# Editing a nanobody against a Brevibacterium IrrE-like protein

The target is an IrrE N-terminal-like domain-containing protein from Brevibacterium.

Target sequence: MKNLFALAESKGIKVQEVQLRAFRGFYVKEVKIIVVSSLLNTAQKRTTLAHELGHAHYGDEAVLDQPMHEWQERRADEWAAQFLIAPQQYAEAESLHGPHPGAIAQHLNVTRELTEVWQTLIRKAA

Starting nanobody, numbered sequentially along the chain: QVQLVESGGGLVQAEGSLRLSCLVSGDIGNFFSMGWYRQAPGKQREFVARIFSDGFKVYADSVRGRFTISKDNSKKTLYLQMGSLQPEDTAVYYCRLDARRTYWGQGTQVTVSS

Backbone model:
Amino acid sequence: MKNLFALAESKGIKVQEVQLRAFRGFYVKEVKIIVVSSLLNTAQKRTTLAHELGHAHYGDEAVLDQPMHEWQERRADEWAAQFLIAPQQYAEAESLHGPHPGAIAQHLNVTRELTEVWQTLIRKAA
Amino acid sequence: QVQLVESGGGLVQAEGSLRLSCLVSGDIGNFFSMGWYRQAPGKQREFVARIFSDGFKVYADSVRGRFTISKDNSKKTLYLQMGSLQPEDTAVYYCRLDARRTYWGQGTQVTVSS
């Protein structure tokens, strides 16, 4: 993994692990803190931190309009997928395991859901 | 219909204390966080403190150590205990709720005299 912590530091963002039961993580824009749940496994923590850095990248604020909220979440996921998954790393994983997102996710040490986001991005680009 | 009603503001001398309350009414479903913001005349609204639904708390540097945010889920009430108040804390204080929507209260005036 290229260094999510270095990216956070370059943006002045502190990363904390805290036992969260209701959330995987969140970005607190007002004080530039990302919190990631200590209850997550390694793939989930990497994916969650990248997702929250996606919100930081876009300067997202909480919105309640459901289509706008879903759009913010989707673009944070797409940002995280593109940051964590290089095309050559994906191609290597796919050659070994087939196009099965669960097996690819294990190889790449990301969540299955993030791998599916990446696959969707490539289909739309085709 | 969701409403936020602040109370507890008023006039207080420097070094004094106040406790603000924010009562939430209506059906909010699940919520993400609640917080306090403040706005002095001619200034932008600024963050004061925020508490997340699982109890994690965050404070602006200017109030850390002097203010304490808390919530009582059974009463649907958010609190801000303000101690060691200074004239620069004078502002209208607004309650904010982040749930399905972001909701704001109408504000309560805090005035700290020197």

All structures and binding changes here are computed, and none has been confirmed by measurement.

## Ser53Leu

What does leucine do at this CDR2 position?

Result: Predicted binding is about unchanged, so the starting nanobody remains the working design. Serine only grazes target Ala22 and Phe23, whereas leucine packs against Phe23. Binder Val58 loses its packing on target Val28, which may offset that gain.

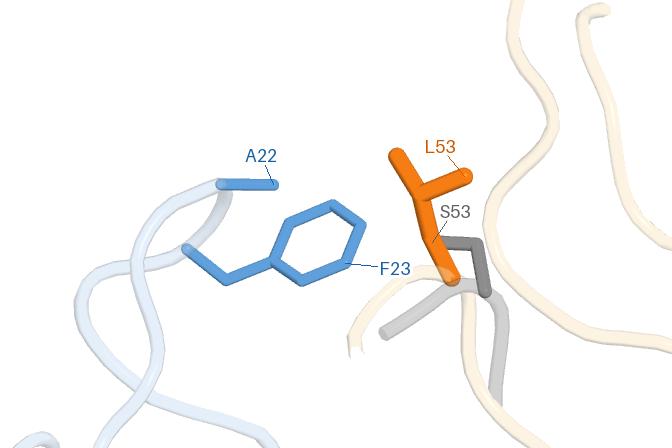
Ser53Leu beside target Ala22 and Phe23, with the old side chain gray, the new one orange and target residues blue. Here and below, any dashes link polar atoms that lie close in one sampled model; the text goes by what most predictions agree on, which may be fewer bonds.

## Arg100His

Does histidine in place of this CDR3 arginine matter?

Result: The variant comes out level in the prediction and is set aside. Arginine brushes target Leu64 and histidine brushes target Gln66, so neither appears to contribute much.

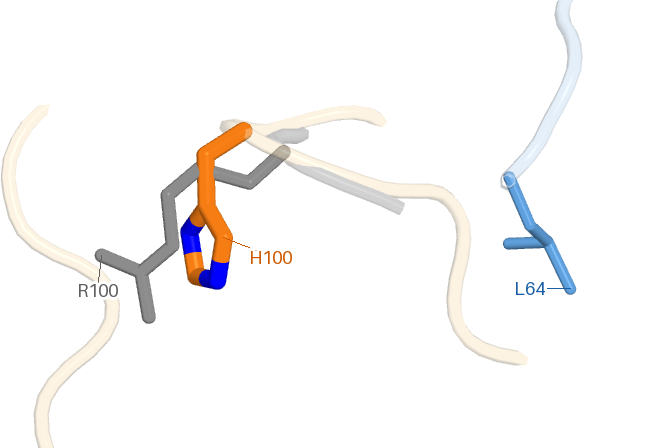
Arg100His near target Leu64.

## Phe32Gln/Arg50Gln

How do glutamines fare in CDR1 and CDR2?

Result: The modelled interface deteriorates sharply, with no reliable binding pose. The pair removes both Phe32's aromatic packing on target Phe23 and Phe26 and Arg50's salt bridge to target Glu30. Glutamine has neither ring nor charge, and either loss could be responsible.

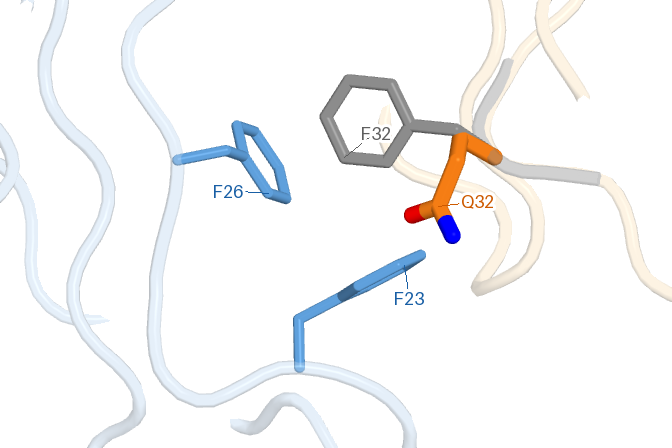
Phe32Gln overlaid on the earlier pose, with target Phe23 and Phe26.

## Arg100Gly/Thr102Leu

What happens with glycine and leucine in CDR3?

Result: The pair is predicted to boost binding and enters the working design. Threonine barely reaches target Ala62 and Leu64, while the larger, nonpolar leucine packs on both. Gly100 stays peripheral, making leucine the likelier contributor, though neither edit is tested alone. Elsewhere, binder Ser53 settles against target Phe23 and binder Val58 slips off target Val28.

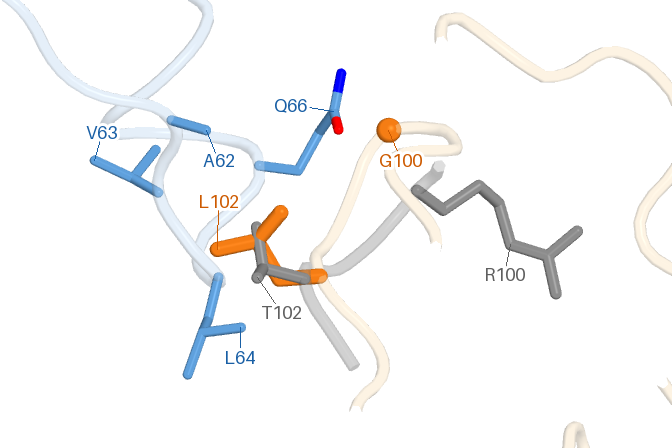
Arg100Gly/Thr102Leu with target Ala62, Val63, Leu64 and Gln66.

## Asp54Trp/Tyr59Leu/Arg101Tyr

How does this combination across CDR2 and CDR3 fare?

Result: It falls far behind in the prediction, and its placement is uncertain. In the working design, Asp54 lies against target Phe23, Tyr59 skims target Val31, and Arg101 packs on target Leu64. Tryptophan's bulk may be hard to accommodate, but the three effects cannot be separated.

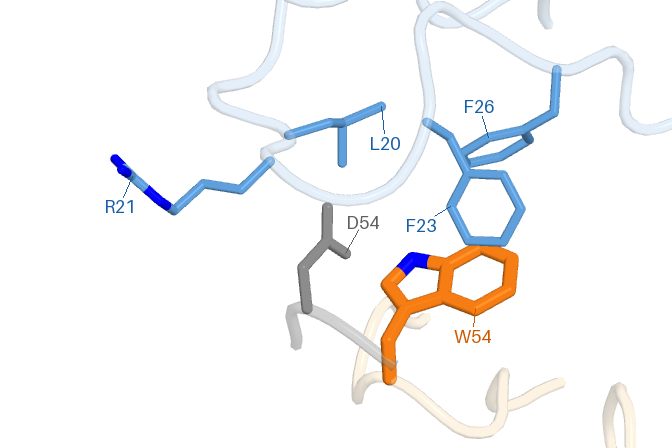
Asp54Trp with target Leu20, Arg21, Phe23 and Phe26.

## Ser53Leu alongside Gly100 and Leu102

What does leucine 53 do with the edited CDR3 in place?

Result: The modelled interface improves, and Leu53 is carried forward. Serine packs only on target Phe23, while leucine also covers Ala22. Neighbouring binder Asp54 trades Phe23 for target Leu20 and Ala22, and hydrogen-bonds to the Ala22 backbone. That rearrangement, absent when this edit was first tried, may explain the different outcome.

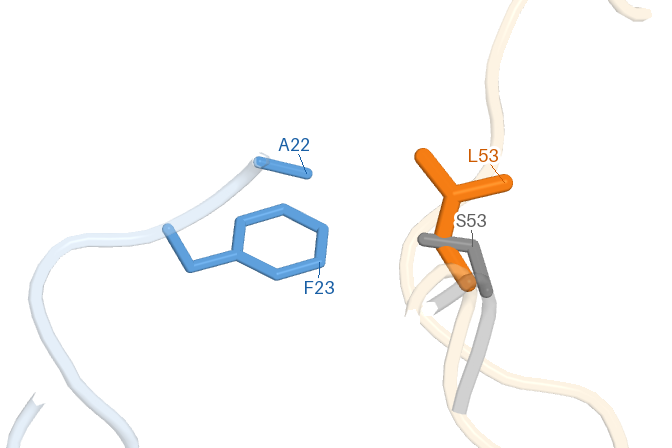
Ser53Leu with target Ala22 and Phe23.

## Tyr59Val/Leu102Asn

What follows from valine in CDR2 and asparagine in CDR3?

Result: The edits are predicted to diminish binding greatly. Position 59 hardly touches target Val31 with either side chain. Leu102, however, now packs along target Ala62, Val63 and Leu64 and shares a backbone hydrogen bond with Val63. Asparagine retains only the Leu64 packing, suggesting that a polar amide suits this nonpolar stretch poorly.

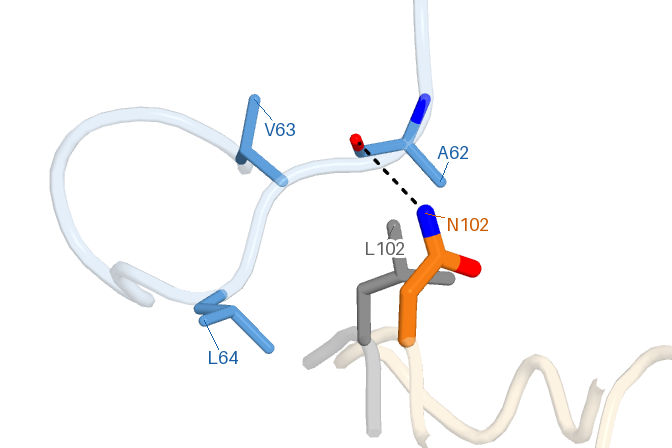
Leu102Asn with target Ala62, Val63 and Leu64.

## Leu53Val/Phe56Leu

How do smaller hydrophobic residues behave in CDR2?

Result: The variant comes out far behind in the prediction. Phe56 spans target Val18, Phe26 and Val35, whereas leucine only just reaches Val35. Val53 keeps target Phe23, but both it and binder Asp54 lose packing on target Ala22. Hydrophobicity without sufficient reach seems inadequate here.

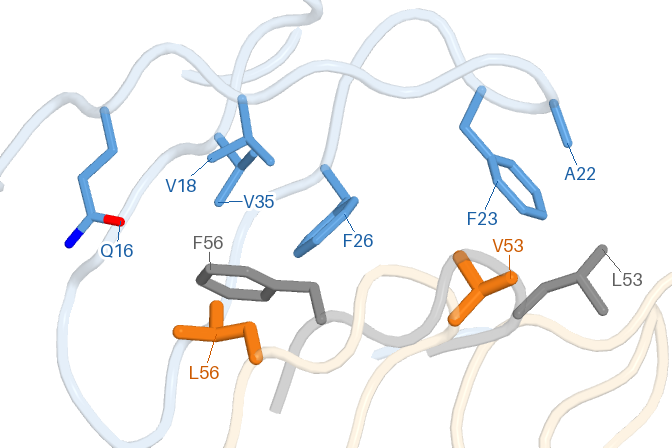
Leu53Val/Phe56Leu with target Val18, Ala22, Phe23, Phe26 and Val35.

## Phe32Ile/Asp54Lys

What do isoleucine in CDR1 and a charge reversal in CDR2 bring?

Result: Predicted binding drops steeply, leaving no dependable pose. Isoleucine lacks the ring that meets target Phe23 and Phe26. Lysine cannot accept a backbone hydrogen bond from target Ala22 as aspartate can, and would bring positive charge near target Arg21. Either could hurt.

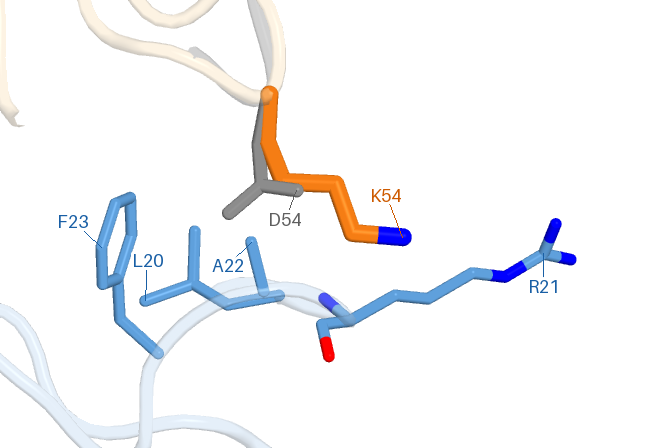
Asp54Lys superimposed on the earlier pose, with target Leu20, Arg21, Ala22 and Phe23.

## Phe31Tyr

Does adding a hydroxyl to this CDR1 ring matter?

Result: The modelled interface holds steady, and the edit is not kept. Both rings make only glancing contact with target Phe23, probably leaving the hydroxyl little to do.

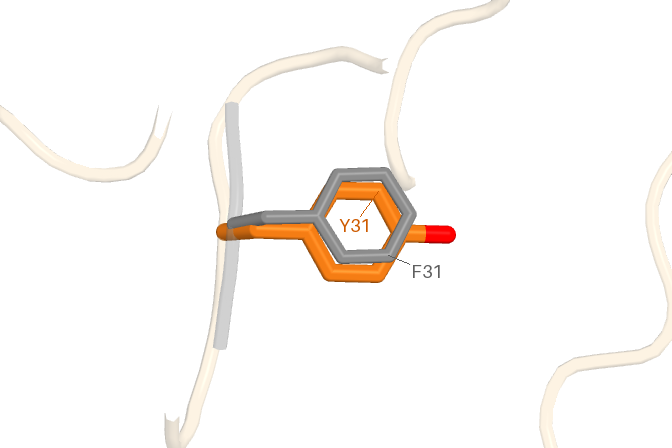
Phe31Tyr, with no target residue close enough to draw.

## Val58Ala/Leu102Ile

What comes of trimming CDR2's valine and swapping CDR3's leucine for its isomer?

Result: The pair comes out behind in the prediction. Alanine gives up valine's packing on target Val31. Isoleucine still covers target Ala62, Val63 and Leu64 but loses the backbone hydrogen bond to Val63, perhaps because branching next to the backbone alters the fit.

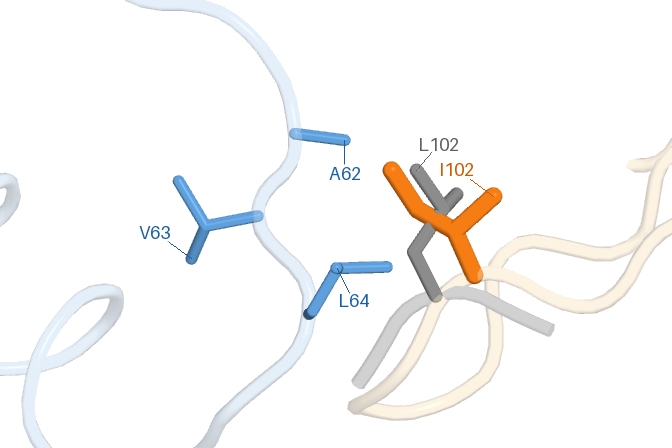
Leu102Ile with target Ala62, Val63 and Leu64.

## Asp98Val

How does a nonpolar residue fare at this CDR3 position?

Result: It is predicted to diminish binding and is set aside. Both side chains merely graze target Ala62, while binder Asp54 and Val58 gain packing on target Phe23 and Val28, respectively. These contacts do not explain the decline.

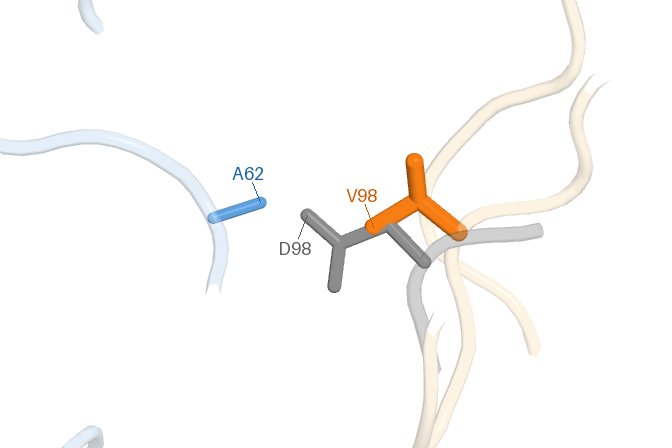
Asp98Val near target Ala62.

## Val58Met

What does a longer side chain do at this CDR2 position?

Result: The modelled interface deteriorates severely, and the nanobody cannot be placed with confidence. Valine rests on target Val31, and long, flexible methionine may not fit the same space. This edit stands alone, so the penalty belongs to it.

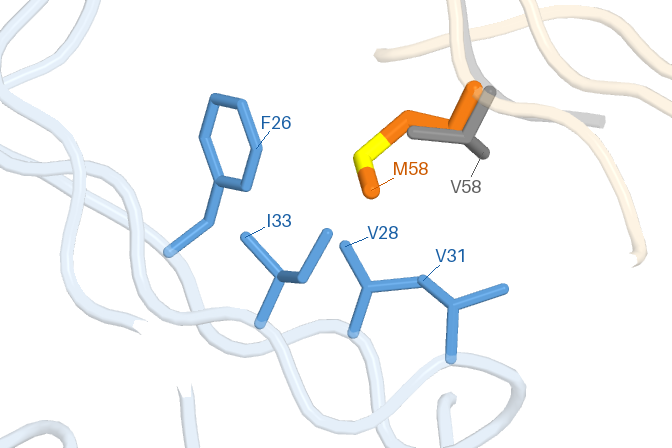
Val58Met among target Phe26, Val28, Val31 and Ile33.

## Phe32Tyr/Arg96Asn/Gly100Ser

How do these edits to CDR1 and CDR3 combine?

Result: The variant lands far behind in the prediction, without a trustworthy pose. Tyrosine adds a polar hydroxyl to the ring packed on target Phe23 and Phe26. Asparagine removes a positive charge near target Glu30, though Arg96 touches it only lightly in this working design. Gly100 skirts target Asp65, Gln66 and His69. No single cause can be identified.

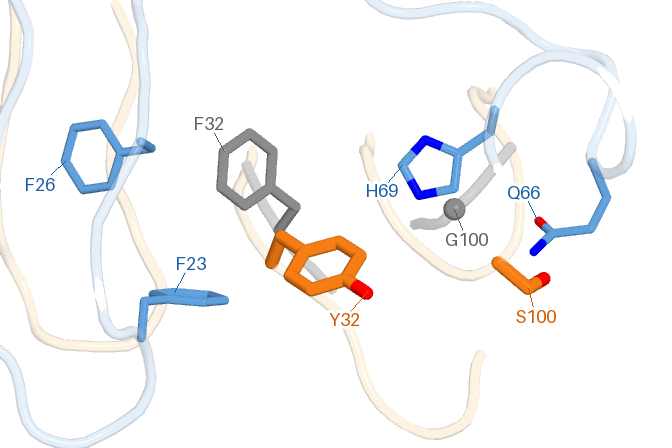
Phe32Tyr and Gly100Ser with target Phe23, Phe26, Gln66 and His69.

## Leu53Phe/Arg96Leu

What happens with phenylalanine in CDR2 and leucine in CDR3?

Result: The edits are predicted to diminish binding heavily, and no convincing pose emerges. A ring may crowd the spot where Leu53 meets target Ala22 and Phe23. The charge near target Glu30 is also removed again, hinting that Arg96 matters more than its light contact suggests.

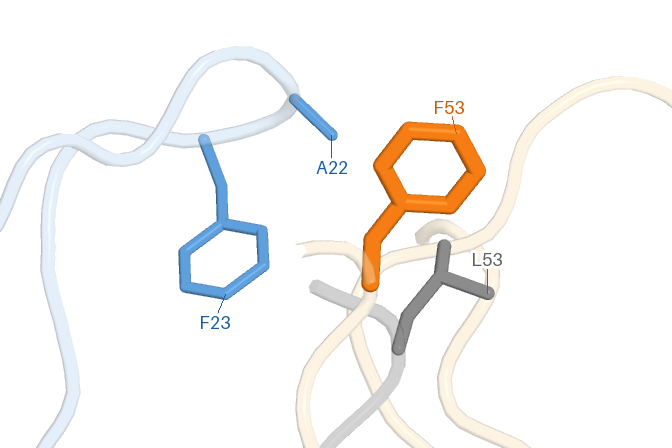
Leu53Phe with target Ala22 and Phe23.

## Phe31Tyr/Asp54Glu/Asp98Val

How does glutamate 54 fare with two previously tried edits?

Result: The trio comes out ahead in the prediction and joins the working design. The longer glutamate keeps aspartate's contacts with target Leu20 and Ala22, adding packing and a backbone hydrogen bond at Arg21. Val98 now packs on target Ala62, binder Arg101 gains packing on target Leu64, and Tyr31 stays peripheral.

Alone, Phe31Tyr was neutral and Asp98Val unfavorable. Glu54 is therefore a plausible source of the gain, although the edits may depend on one another.

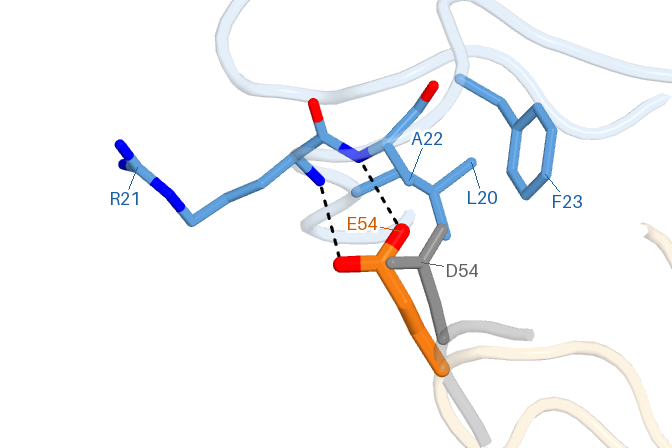
Asp54Glu with target Leu20, Arg21, Ala22 and Phe23.

## Glu54Gln/Gly100Ala

What follows from neutralizing position 54 and adding a methyl at 100?

Result: The modelled interface deteriorates markedly. Glutamine keeps both backbone hydrogen bonds but loses packing on target Ala22, along with the charge near Arg21. Ala100 barely meets the target, yet binder Arg101 loses its packing and hydrogen bond at target Leu64, and binder Leu102 its backbone bond to target Val63. Glycine's flexibility may help seat this loop. Binder Phe47 gains packing on target Val31, apparently too little to compensate.

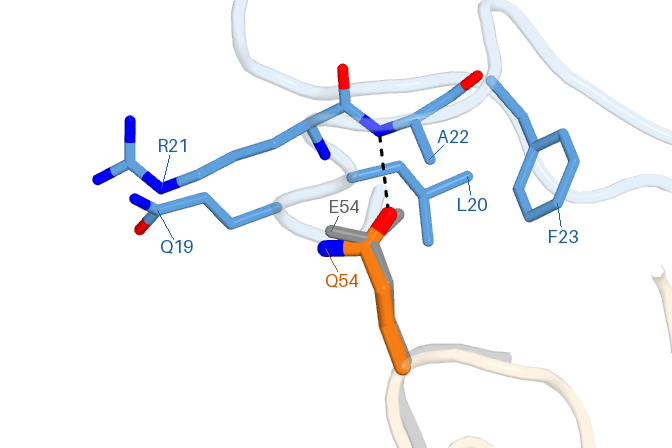
Glu54Gln with target Leu20, Arg21, Ala22 and Phe23.

## Phe56Glu

What does an acid do in place of this CDR2 ring?

Result: It comes out far behind in the prediction, with its pose unresolved. Phenylalanine covers target Val18, Phe26 and Val35, a greasy patch where burying a carboxylate would probably be costly.

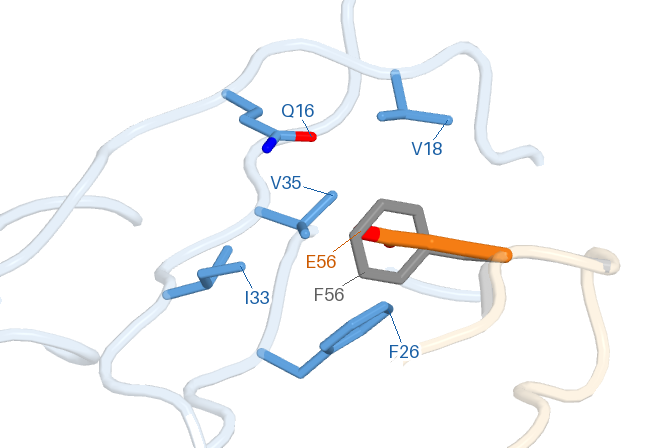
Phe56Glu laid over the earlier pose, with target Val18, Phe26, Ile33 and Val35.

## The final design

The best design carries Phe31Tyr/Ser53Leu/Asp54Glu/Asp98Val/Arg100Gly/Thr102Leu. It comes out far ahead of the start in the prediction, with a confidently modelled interface.

Final sequence: QVQLVESGGGLVQAEGSLRLSCLVSGDIGNYFSMGWYRQAPGKQREFVARIFLEGFKVYADSVRGRFTISKDNSKKTLYLQMGSLQPEDTAVYYCRLVAGRLYWGQGTQVTVSS

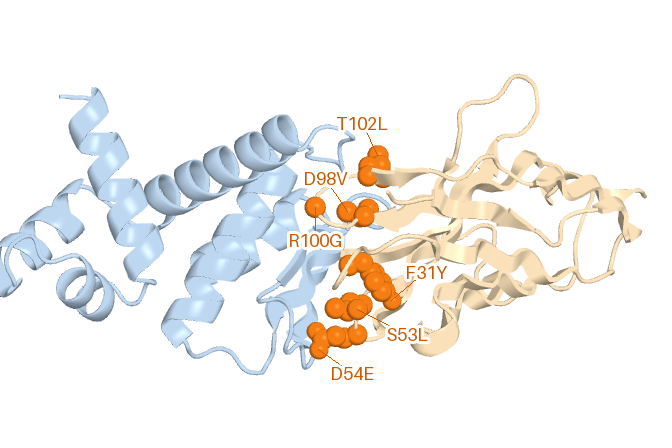
The final complex, with the target pale blue, the binder pale orange and side chains that differ from the start as orange spheres.

## What this target wants

The predictions favor aromatic cover for the target's hydrophobic surface: binder Phe32 on Phe23 and Phe26, binder Phe52 on Phe26 and Val28, and binder Phe56 on Val18, Phe26 and Val35. Leucine suits binder position 53 beside target Phe23, and compact valine suits 58 against target Val31.

Polar contacts accompany this packing. Target Glu30 takes salt bridges from binder Arg50 and Arg96 and a hydrogen bond from framework Tyr37, while binder Glu54 bonds to the backbone of target Arg21 and Ala22. In CDR3, the favored arrangement places Val98, Arg101 and Leu102 along target Ala62 to Leu64, with Leu102 bonding backbone to backbone and glycine at 100.

The clearest things to avoid, according to the predictions, are an acid at binder position 56 and methionine at 58. Replacing Phe32, either arginine facing target Glu30, or the acid at 54 with a non-acid also looks unfavorable, as does a polar amide at 102, though that evidence comes only from combined edits.